# Editing a minibinder against a gammaproteobacterial nucleotide-binding protein

The target is a nucleotide-binding protein from Gammaproteobacteria.

Target sequence: MSAKILVSDTNIWIDLHRSGLLSTVFALPHHFVTTDFVWRELRQPPGQQLTDLGLTIEGLSGDEVVSLFELRQTLGNSSLADVSCYFLARERRWPLLTGDGALRKSGQQGQLEVRGVLWILDELERHALLSTQQLADALDRMLKAGARLPETECRKRLNRWR

Starting binder, a 73-residue minibinder: VSAREIFERIIRAAREFQRYLRRNGESGTRRGRAFDRALRRAEEIARRGDADDFLRDESAERLRRLIRLMYRQ

This is the structural model for those sequences.
Amino acid sequence: MSAKILVSDTNIWIDLHRSGLLSTVFALPHHFVTTDFVWRELRQPPGQQLTDLGLTIEGLSGDEVVSLFELRQTLGNSSLADVSCYFLARERRWPLLTGDGALRKSGQQGQLEVRGVLWILDELERHALLSTQQLADALDRMLKAGARLPETECRKRLNRWR
Amino acid sequence: VSAREIFERIIRAAREFQRYLRRNGESGTRRGRAFDRALRRAEEIARRGDADDFLRDESAERLRRLIRLMYRQ
């Protein structure tokens, strides 16, 4: 199965940081991209830490930025950073990597492939980058740190990994 | 979607871009002040009940051109 280019939002990186998985995720064969709007919002982890690990900032043209700011006005509950992520994914036809429900809904309405942090954990398992115990521990840390993840899907994975 | 609704959306977009310029320290520049004037003019046009679609379209295109010019990656 081919490597993917994944457009990531702010919250996915917060969750992965809290679970201790940042450097491990960048060992996956996927290429992670984001917008300068998302990158500028990142504090923990700082955006520079992610770019040092391999995250790239995909540039938008001036015409694309005009379109982005107009699109933002039709998506009232989403931040500029979140809309920029959806916009980039739509314009490039790349999968969207997000944990945010509103952004997932927008991506699905735009017929995009949408993945969350649980898919990332499944990829780490599939590529043998973590043991099942390590995966269970990381998911548990993520949940204890406040990640909002589907309870049934988390339980299925914990049952399998423990 | 009417021409008035499109124009009002562009004004909202321009207001958000103005906030972006402020966060990046660009609002006090010559270009930032030109953007502020264009936005105030657009807001005045929006308040007029008798403004025609040509005037609204011309104002909208000026805001778009300024956003295009002033955006930096």
């Amino acid at each position: 199965m081919s490597a993917k280019i994944l457009v990531s939002d702010t919250n996915i990186w917060i969750d992965l940081h809290r679970s201790g998985l940042l450097s491990t995720v960048f060992a996956l064969p996927h290429h992670f991209v984001t917008t300068d709007f998302v990158w500028r919002e990142l504090r923990q982890p700082p955006g520079q830490q992610l770019t040092d690990l391999g995250l790239t900032i995909e540039g938008l043209s001036g015409d694309e930025v005009v379109s982005l700011f107009e699109l933002r006005q039709t998506l009232g509950n989403s931040s500029l950073a979140d809309v920029s992520c959806y916009f980039l994914a739509r314009e490039r036809r790349w999968p969207l990597l997000t944990g945010d429900g509103a952004l997932r809904k927008s991506g699905q309405q735009g017929q995009l492939e949408v993945r969350g942090v649980l898919w990332i954990l499944d990829e780490l398992e599939r590529h043998a980058l973590l043991s099942t115990q390590q995966l269970a521990d990381a998911l548990d840390r993520m949940l204890k740190a406040g990640a909002r993840l589907p309870e049934t899907e988390c339980r299925k994975r914990l049952n399998r990994w423990r | 979607v009417s021409a008035r609704e499109i124009f009002e959306r562009i004004i909202r977009a321009a207001r958000e871009f103005q906030r972006y310029l402020r966060r990046n320290g660009e609002s006090g520049t010559r270009r930032g002040r030109a953007f502020d004037r264009a936005l105030r003019r657009a807001e005045e046009i929006a308040r007029r009940g008798d403004a025609d679609d040509f005037l609204r379209d011309e104002s909208a295109e000026r805001l778009r051109r300024l956003i295009r010019l002033m955006y930096r990656q």

All structures and binding outcomes here are computed predictions, and none has been measured.

## Trial 1: R12A/A13K/E16W

The starting design is the first parent, and these edits fall in its first helix. R12 touches target Q73, and A13 sits against target F69, E70 and Q73. E16 lies on target F69, forms a salt bridge with target R72 and hydrogen-bonds to target Q73.

Set against the parent, the variant is predicted to be a far weaker binder. It has no reliable placement on the target, so its contacts are unknown. Crowding and lost polar bonds are both plausible causes, but no single edit can be blamed.

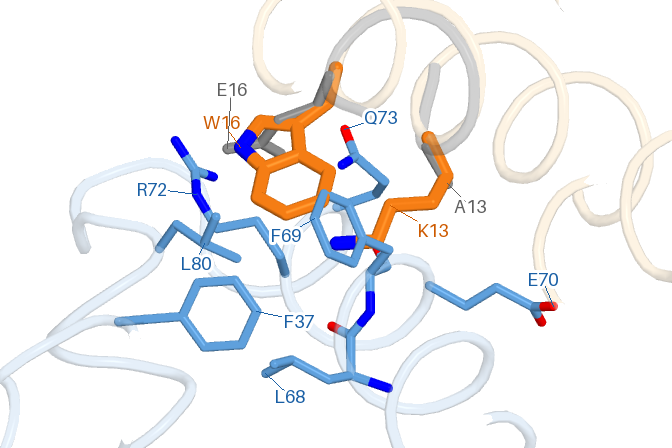
E16W and A13K overlaid on the parent's pose near target F69, E70, R72 and Q73, with old side chains gray, new ones orange and target residues blue. Here and below, any dashes link polar atoms that lie close in one sampled model; a bond that most other predictions lack is treated as absent in the text.

## Trial 2: R64K

Binder R64, in the third helix, rests on target V66 and forms a salt bridge with target E70.

In the prediction, R64K looks like a much worse binder than the parent, and its pose is uncertain. Lysine keeps the positive charge, so the site may depend on arginine's longer reach and its broad guanidinium group, which can donate several hydrogen bonds.

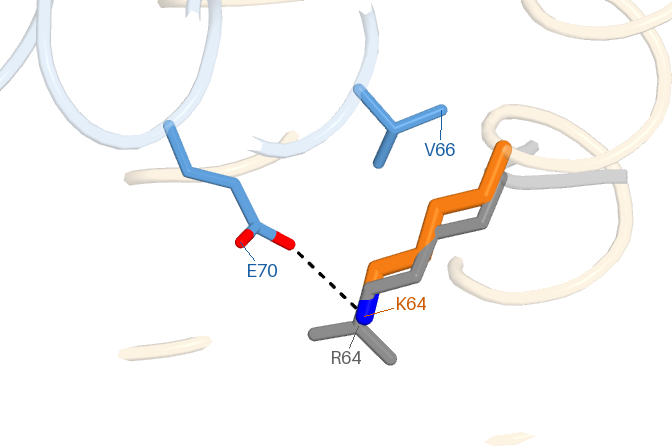
R64K beside target V66 and E70.

## Trial 3: Y20P

Binder Y20, in the first helix, lays its ring against target F37 and F69.

Introducing Y20P sharply decreases predicted affinity and leaves no dependable pose. Proline removes the aromatic surface and lacks the backbone NH that a helix needs, so both packing and fold probably suffer.

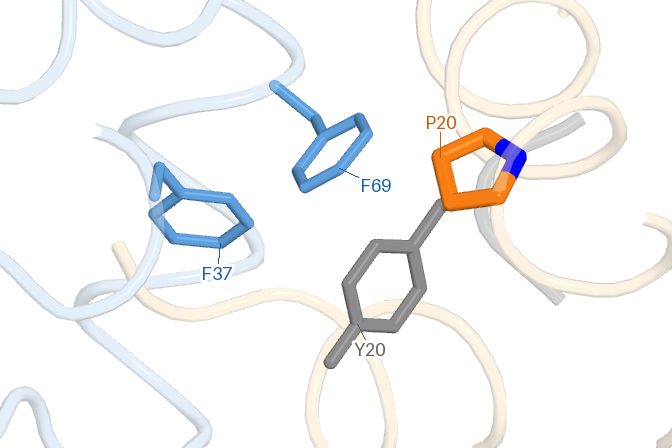
Y20P overlaid on the parent's pose, with target F37 and F69.

## Trial 4: I10Y/E16P/Q73W

Binder I10 touches target E70, while E16 engages target F69, R72 and Q73. The binder's own Q73, its last residue, contacts target G59.

After these edits, the binder is expected to hold the target far more loosely than the parent does. Its position is unresolved. A mid-helix proline replacing a salt-bridging residue is a likely liability, though either new aromatic could contribute.

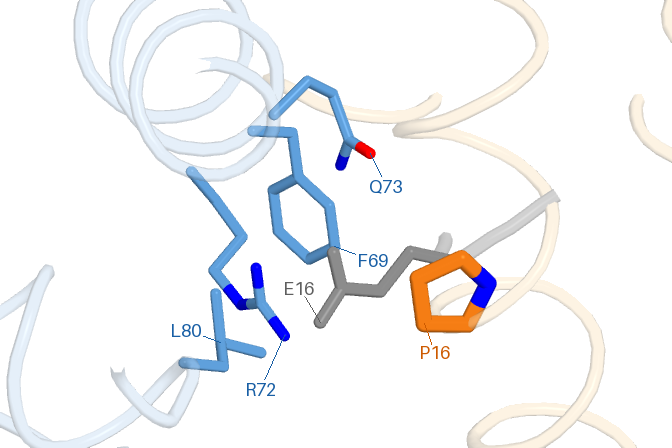
E16P on the parent's pose, near target F69, R72 and Q73.

## Trial 5: E16I

Binder E16 alone changes, exchanging the carboxylate that pairs with target R72 and Q73 for a branched hydrocarbon.

The variant is modelled as a much weaker binder than the parent, without a trustworthy pose. Isoleucine could in principle cover target F69, but it forms neither a salt bridge nor a side-chain hydrogen bond. Those polar links appear to matter more than added hydrophobicity.

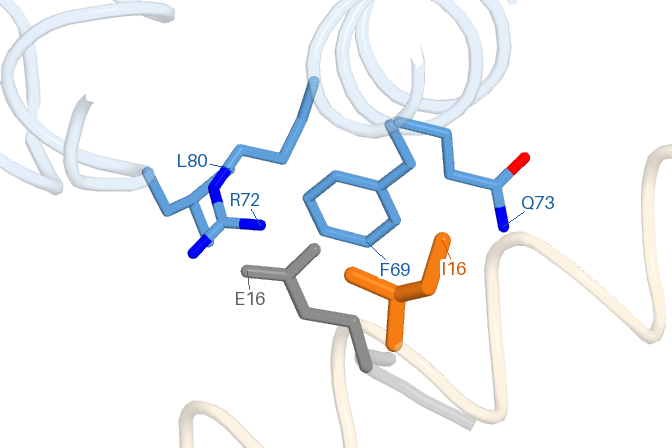
E16I with target F69, R72, Q73 and L80.

## Trial 6: I10V/E16Q/I67H

Binder I10 meets target E70, E16 pairs with target R72, and I67, in the third helix, leans on target V66.

The computed variant looks far worse than the parent and cannot be placed with confidence. Glutamine keeps glutamate's shape without its charge, histidine brings polarity to a nonpolar contact, and valine shortens position 10. Their effects cannot be separated.

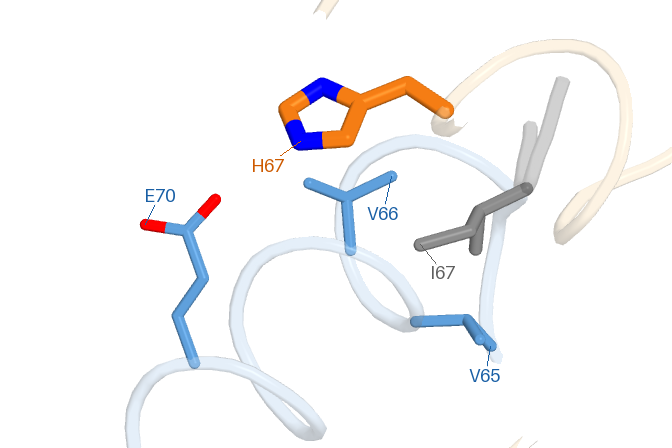
I67H overlaid on the parent's pose, near target V65, V66 and E70.

## Trial 7: Y20K

The edit replaces binder Y20, the ring adjoining target F37 and F69, with a flexible, charged chain.

Y20K greatly lowers predicted affinity, and no clear binding arrangement emerges. Lysine suits a helix well, so this result and Y20P together suggest that the two phenylalanines need a broad aromatic partner.

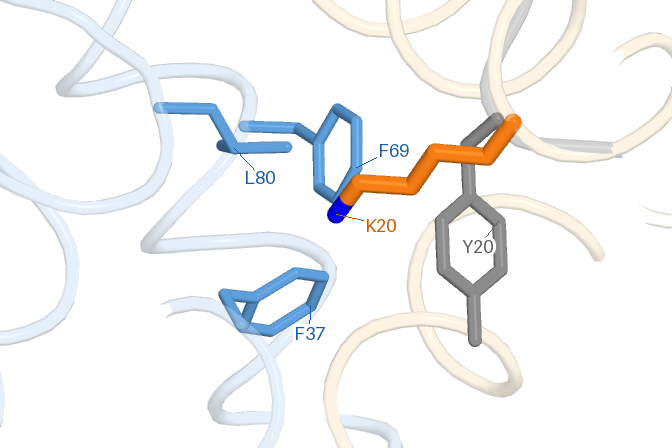
Y20K on the parent's pose, facing target F37, F69 and L80.

## Trial 8: I10L/A13N/E16L

Along the binder's first helix, I10 touches target E70, A13 nestles among target F69, E70 and Q73, and E16 bonds to target R72 and Q73.

The edited binder is predicted to grip far more loosely than the parent, in an ill-defined pose. Losing the carboxylate may be enough, as E16I suggests, although asparagine could also crowd position 13.

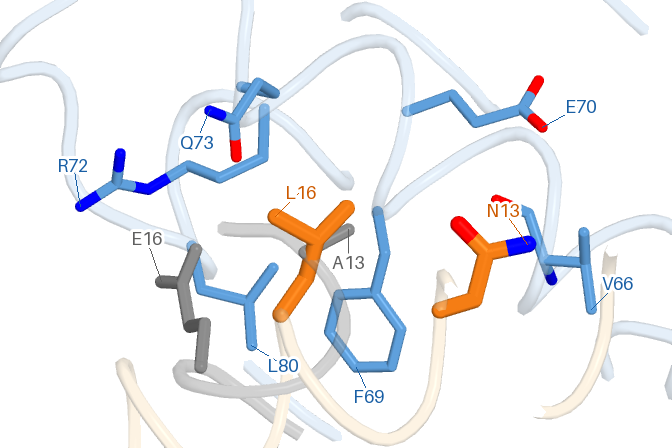
E16L and A13N near target F69, E70, R72 and Q73.

## Trial 9: E16W

This edit from trial 1 now appears alone, replacing the binder glutamate that spans target F69, R72 and Q73.

Compared with the parent, E16W is a far weaker predicted binder, with no credible placement. Tryptophan can stack with phenylalanine or arginine, but here it apparently cannot substitute for the charge pair.

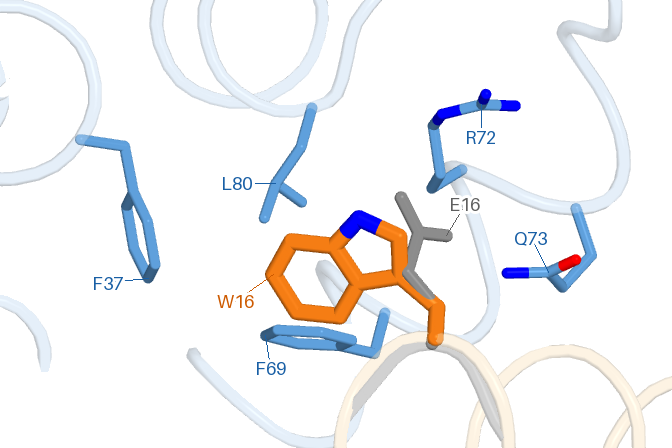
E16W overlaid on the parent's pose, with target F69, R72 and Q73.

## Trial 10: A13V

The methyl group of binder A13 lies against target F69, E70 and Q73.

The A13V model looks like a much poorer binder than the parent, and its pose is doubtful. The helices probably approach too closely here for a branched side chain. Valine's lower helix propensity may add to the cost.

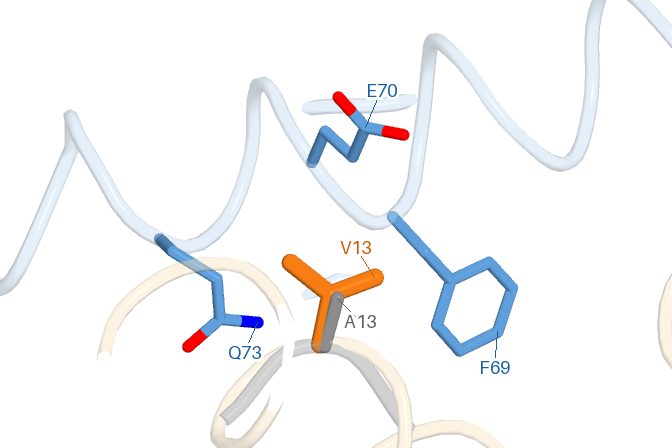
A13V on the parent's pose, against target F69, E70 and Q73.

## Trial 11: E16P/R68K/R72K

Binder E16 pairs with target R72. In the binder's third helix, R68 touches target G62 and forms a salt bridge with target D63, while R72 only grazes target D36.

These edits cut predicted affinity steeply, leaving the complex poorly defined. Proline at 16 could account for this, so little can be learned about either lysine.

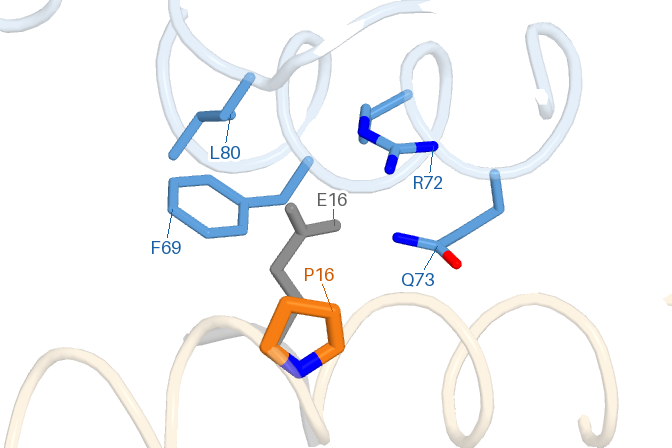
E16P overlaid on the parent's pose, beside target F69, R72 and Q73.

## Trial 12: R64Y/R68Q/Q73R

Binder R64 and R68 form salt bridges with target E70 and D63, respectively, and binder Q73 touches target G59.

The variant is expected to hold on much less tightly than the parent, and it finds no convincing pose. Neither tyrosine nor glutamine supplies a positive charge, and a new arginine at the terminus seems not to compensate. The individual costs remain unknown.

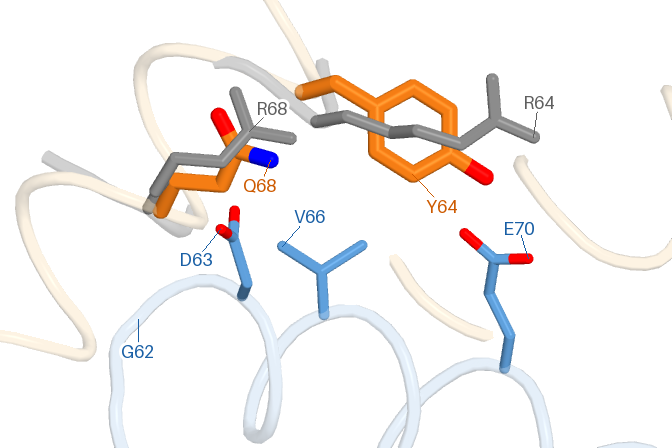
R68Q and R64Y on the parent's pose, with target G62, D63, V66 and E70.

## Trial 13: Y20W/R64L/Y71F

Binder Y20 contacts target F37 and F69, and R64 contacts target V66 and E70. Y71, in the third helix, lies against target F37 and V65 and hydrogen-bonds to target D36.

Relative to the parent, this is a far weaker binder in the prediction, with no settled pose. R64L removes a salt bridge and Y71F a hydrogen-bonding hydroxyl, either of which might explain the loss. The larger ring at 20 cannot be judged separately.

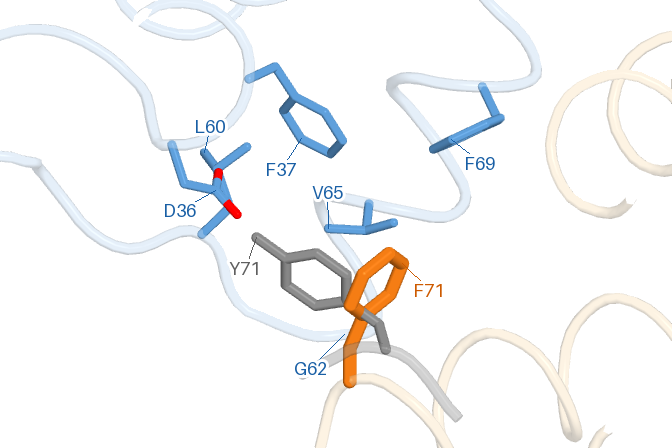
Y71F overlaid on the parent's pose, near target D36, F37 and V65.

## Trial 14: R72E

Binder R72, at the end of the third helix, makes only glancing contact with target D36. The edit reverses its charge.

R72E looks like a better binder than the parent in the prediction, and it becomes the new parent. E72 rests against target G62 and hydrogen-bonds to its backbone, while binder Q73 loses its contact with target G59. Target G62 lies at the start of a helix, where exposed backbone NH groups typically welcome a carboxylate. Such capping plausibly explains the gain.

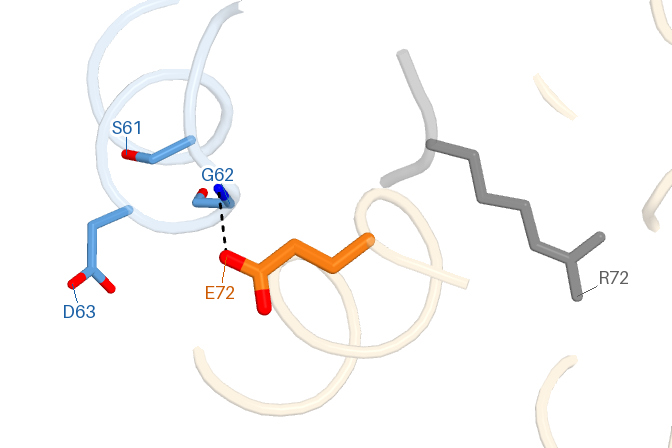
R72E near target S61, G62 and D63, with the old binder overlaid on the new pose.

## Trial 15: R9L

In the parent, which now carries R72E, binder R9 in the first helix just brushes target Q73 and T74.

Introducing R9L greatly decreases predicted affinity, and the pose becomes unreliable. The arginine's marginal contacts do not explain so large a loss.

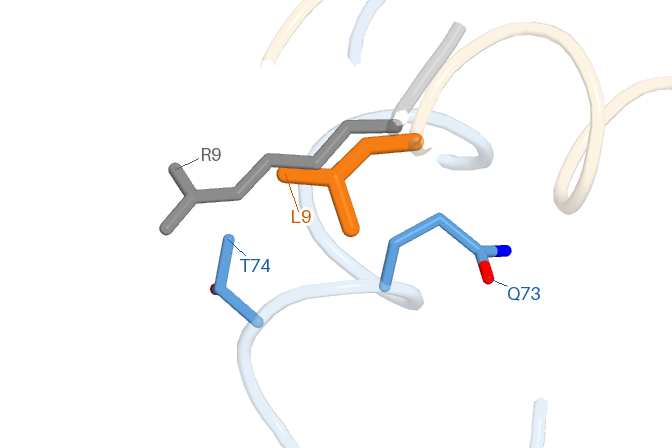
R9L on the parent's pose, beside target Q73 and T74.

## Trial 16: R12E/A13S/E72Q

Binder R12 touches target Q73, A13 fits against target F69, E70 and Q73, and E72 bonds to the backbone of target G62.

After these edits, the modelled hold on the target is far looser than the parent's, with no assured placement. Glutamine may cap the target helix less well, serine makes a close contact more polar, and position 12 reverses charge. Any of these could contribute.

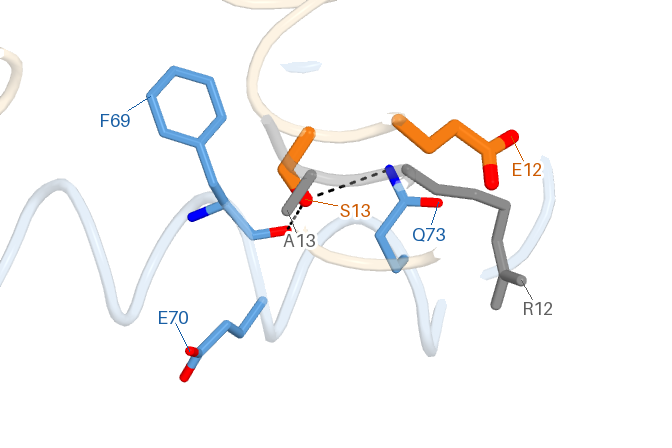
A13S and R12E near target F69, E70 and Q73.

## Trial 17: R9L/Y20W/R56M

Binder R9 skims target Q73 and T74. Y20 lies against target F37 and F69 and, in this parent, hydrogen-bonds to target R40. R56, in the third helix, has no persistent target contact.

Set against the parent, the variant is a stronger predicted binder, and all three edits are kept. L9 settles against target E70 and Q73. W20 loses the bond to target R40 but retains F37 and F69 and reaches L80. M56 still makes no steady contact, while binder E16 now lies against target R72 as well as pairing with it.

Wider coverage of the hydrophobic patch by tryptophan is a plausible reason, but no edit can be credited alone. R9L by itself and Y20W in trial 13 both came with large predicted losses, so context evidently matters.

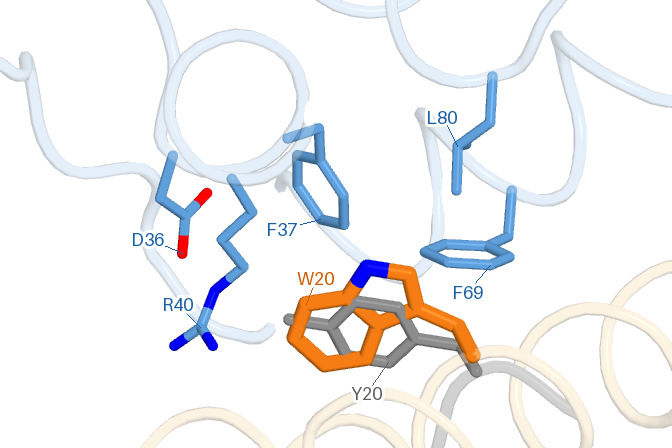
Y20W with target F37, R40, F69 and L80.

## The resulting design

The best design overall is the trial 17 variant, carrying R9L/Y20W/R56M/R72E. It has a confidently modelled interface and is predicted to bind far better than the starting design.

Final sequence: VSAREIFELIIRAAREFQRWLRRNGESGTRRGRAFDRALRRAEEIARRGDADDFLMDESAERLRRLIRLMYEQ

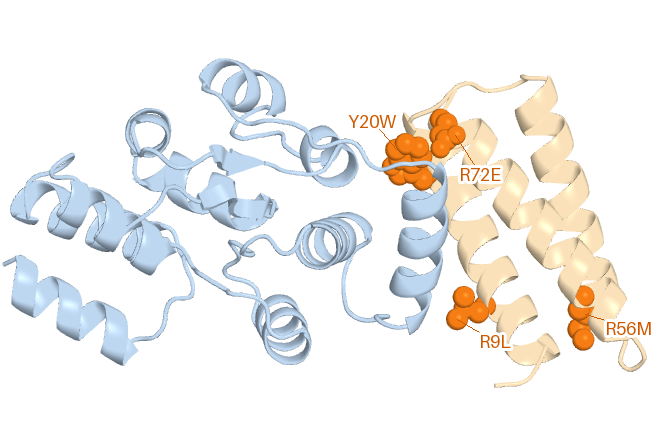
The final complex, with the target pale blue, the binder pale orange and side chains that differ from the start as orange spheres.

## What this target wants from a binder

The predictions favor a binder whose first and third helices lie along the target helix containing G62 to T74. At the hydrophobic patch, they favor a large aromatic at binder position 20, facing target F37, F69 and L80. Binder F17, I67 and Y71 add contacts with target F69, V66 and V65, respectively, and Y71 also bonds to target D36, although none of these positions is tested alone. Position 13 appears to need alanine's small size.

Around this patch, the predictions favor precisely placed charges: glutamate at binder 16 for target R72 and Q73, arginine at 64 for target E70, and glutamate at 72 for the backbone of target G62. Binder R68 pairs with target D63, though it is only ever changed alongside other residues.

The predictions argue against removing the carboxylate at 16, enlarging 13, placing proline or lysine at 20, and treating lysine as equivalent to arginine at 64. They support leucine at 9 only in combination with W20 and M56.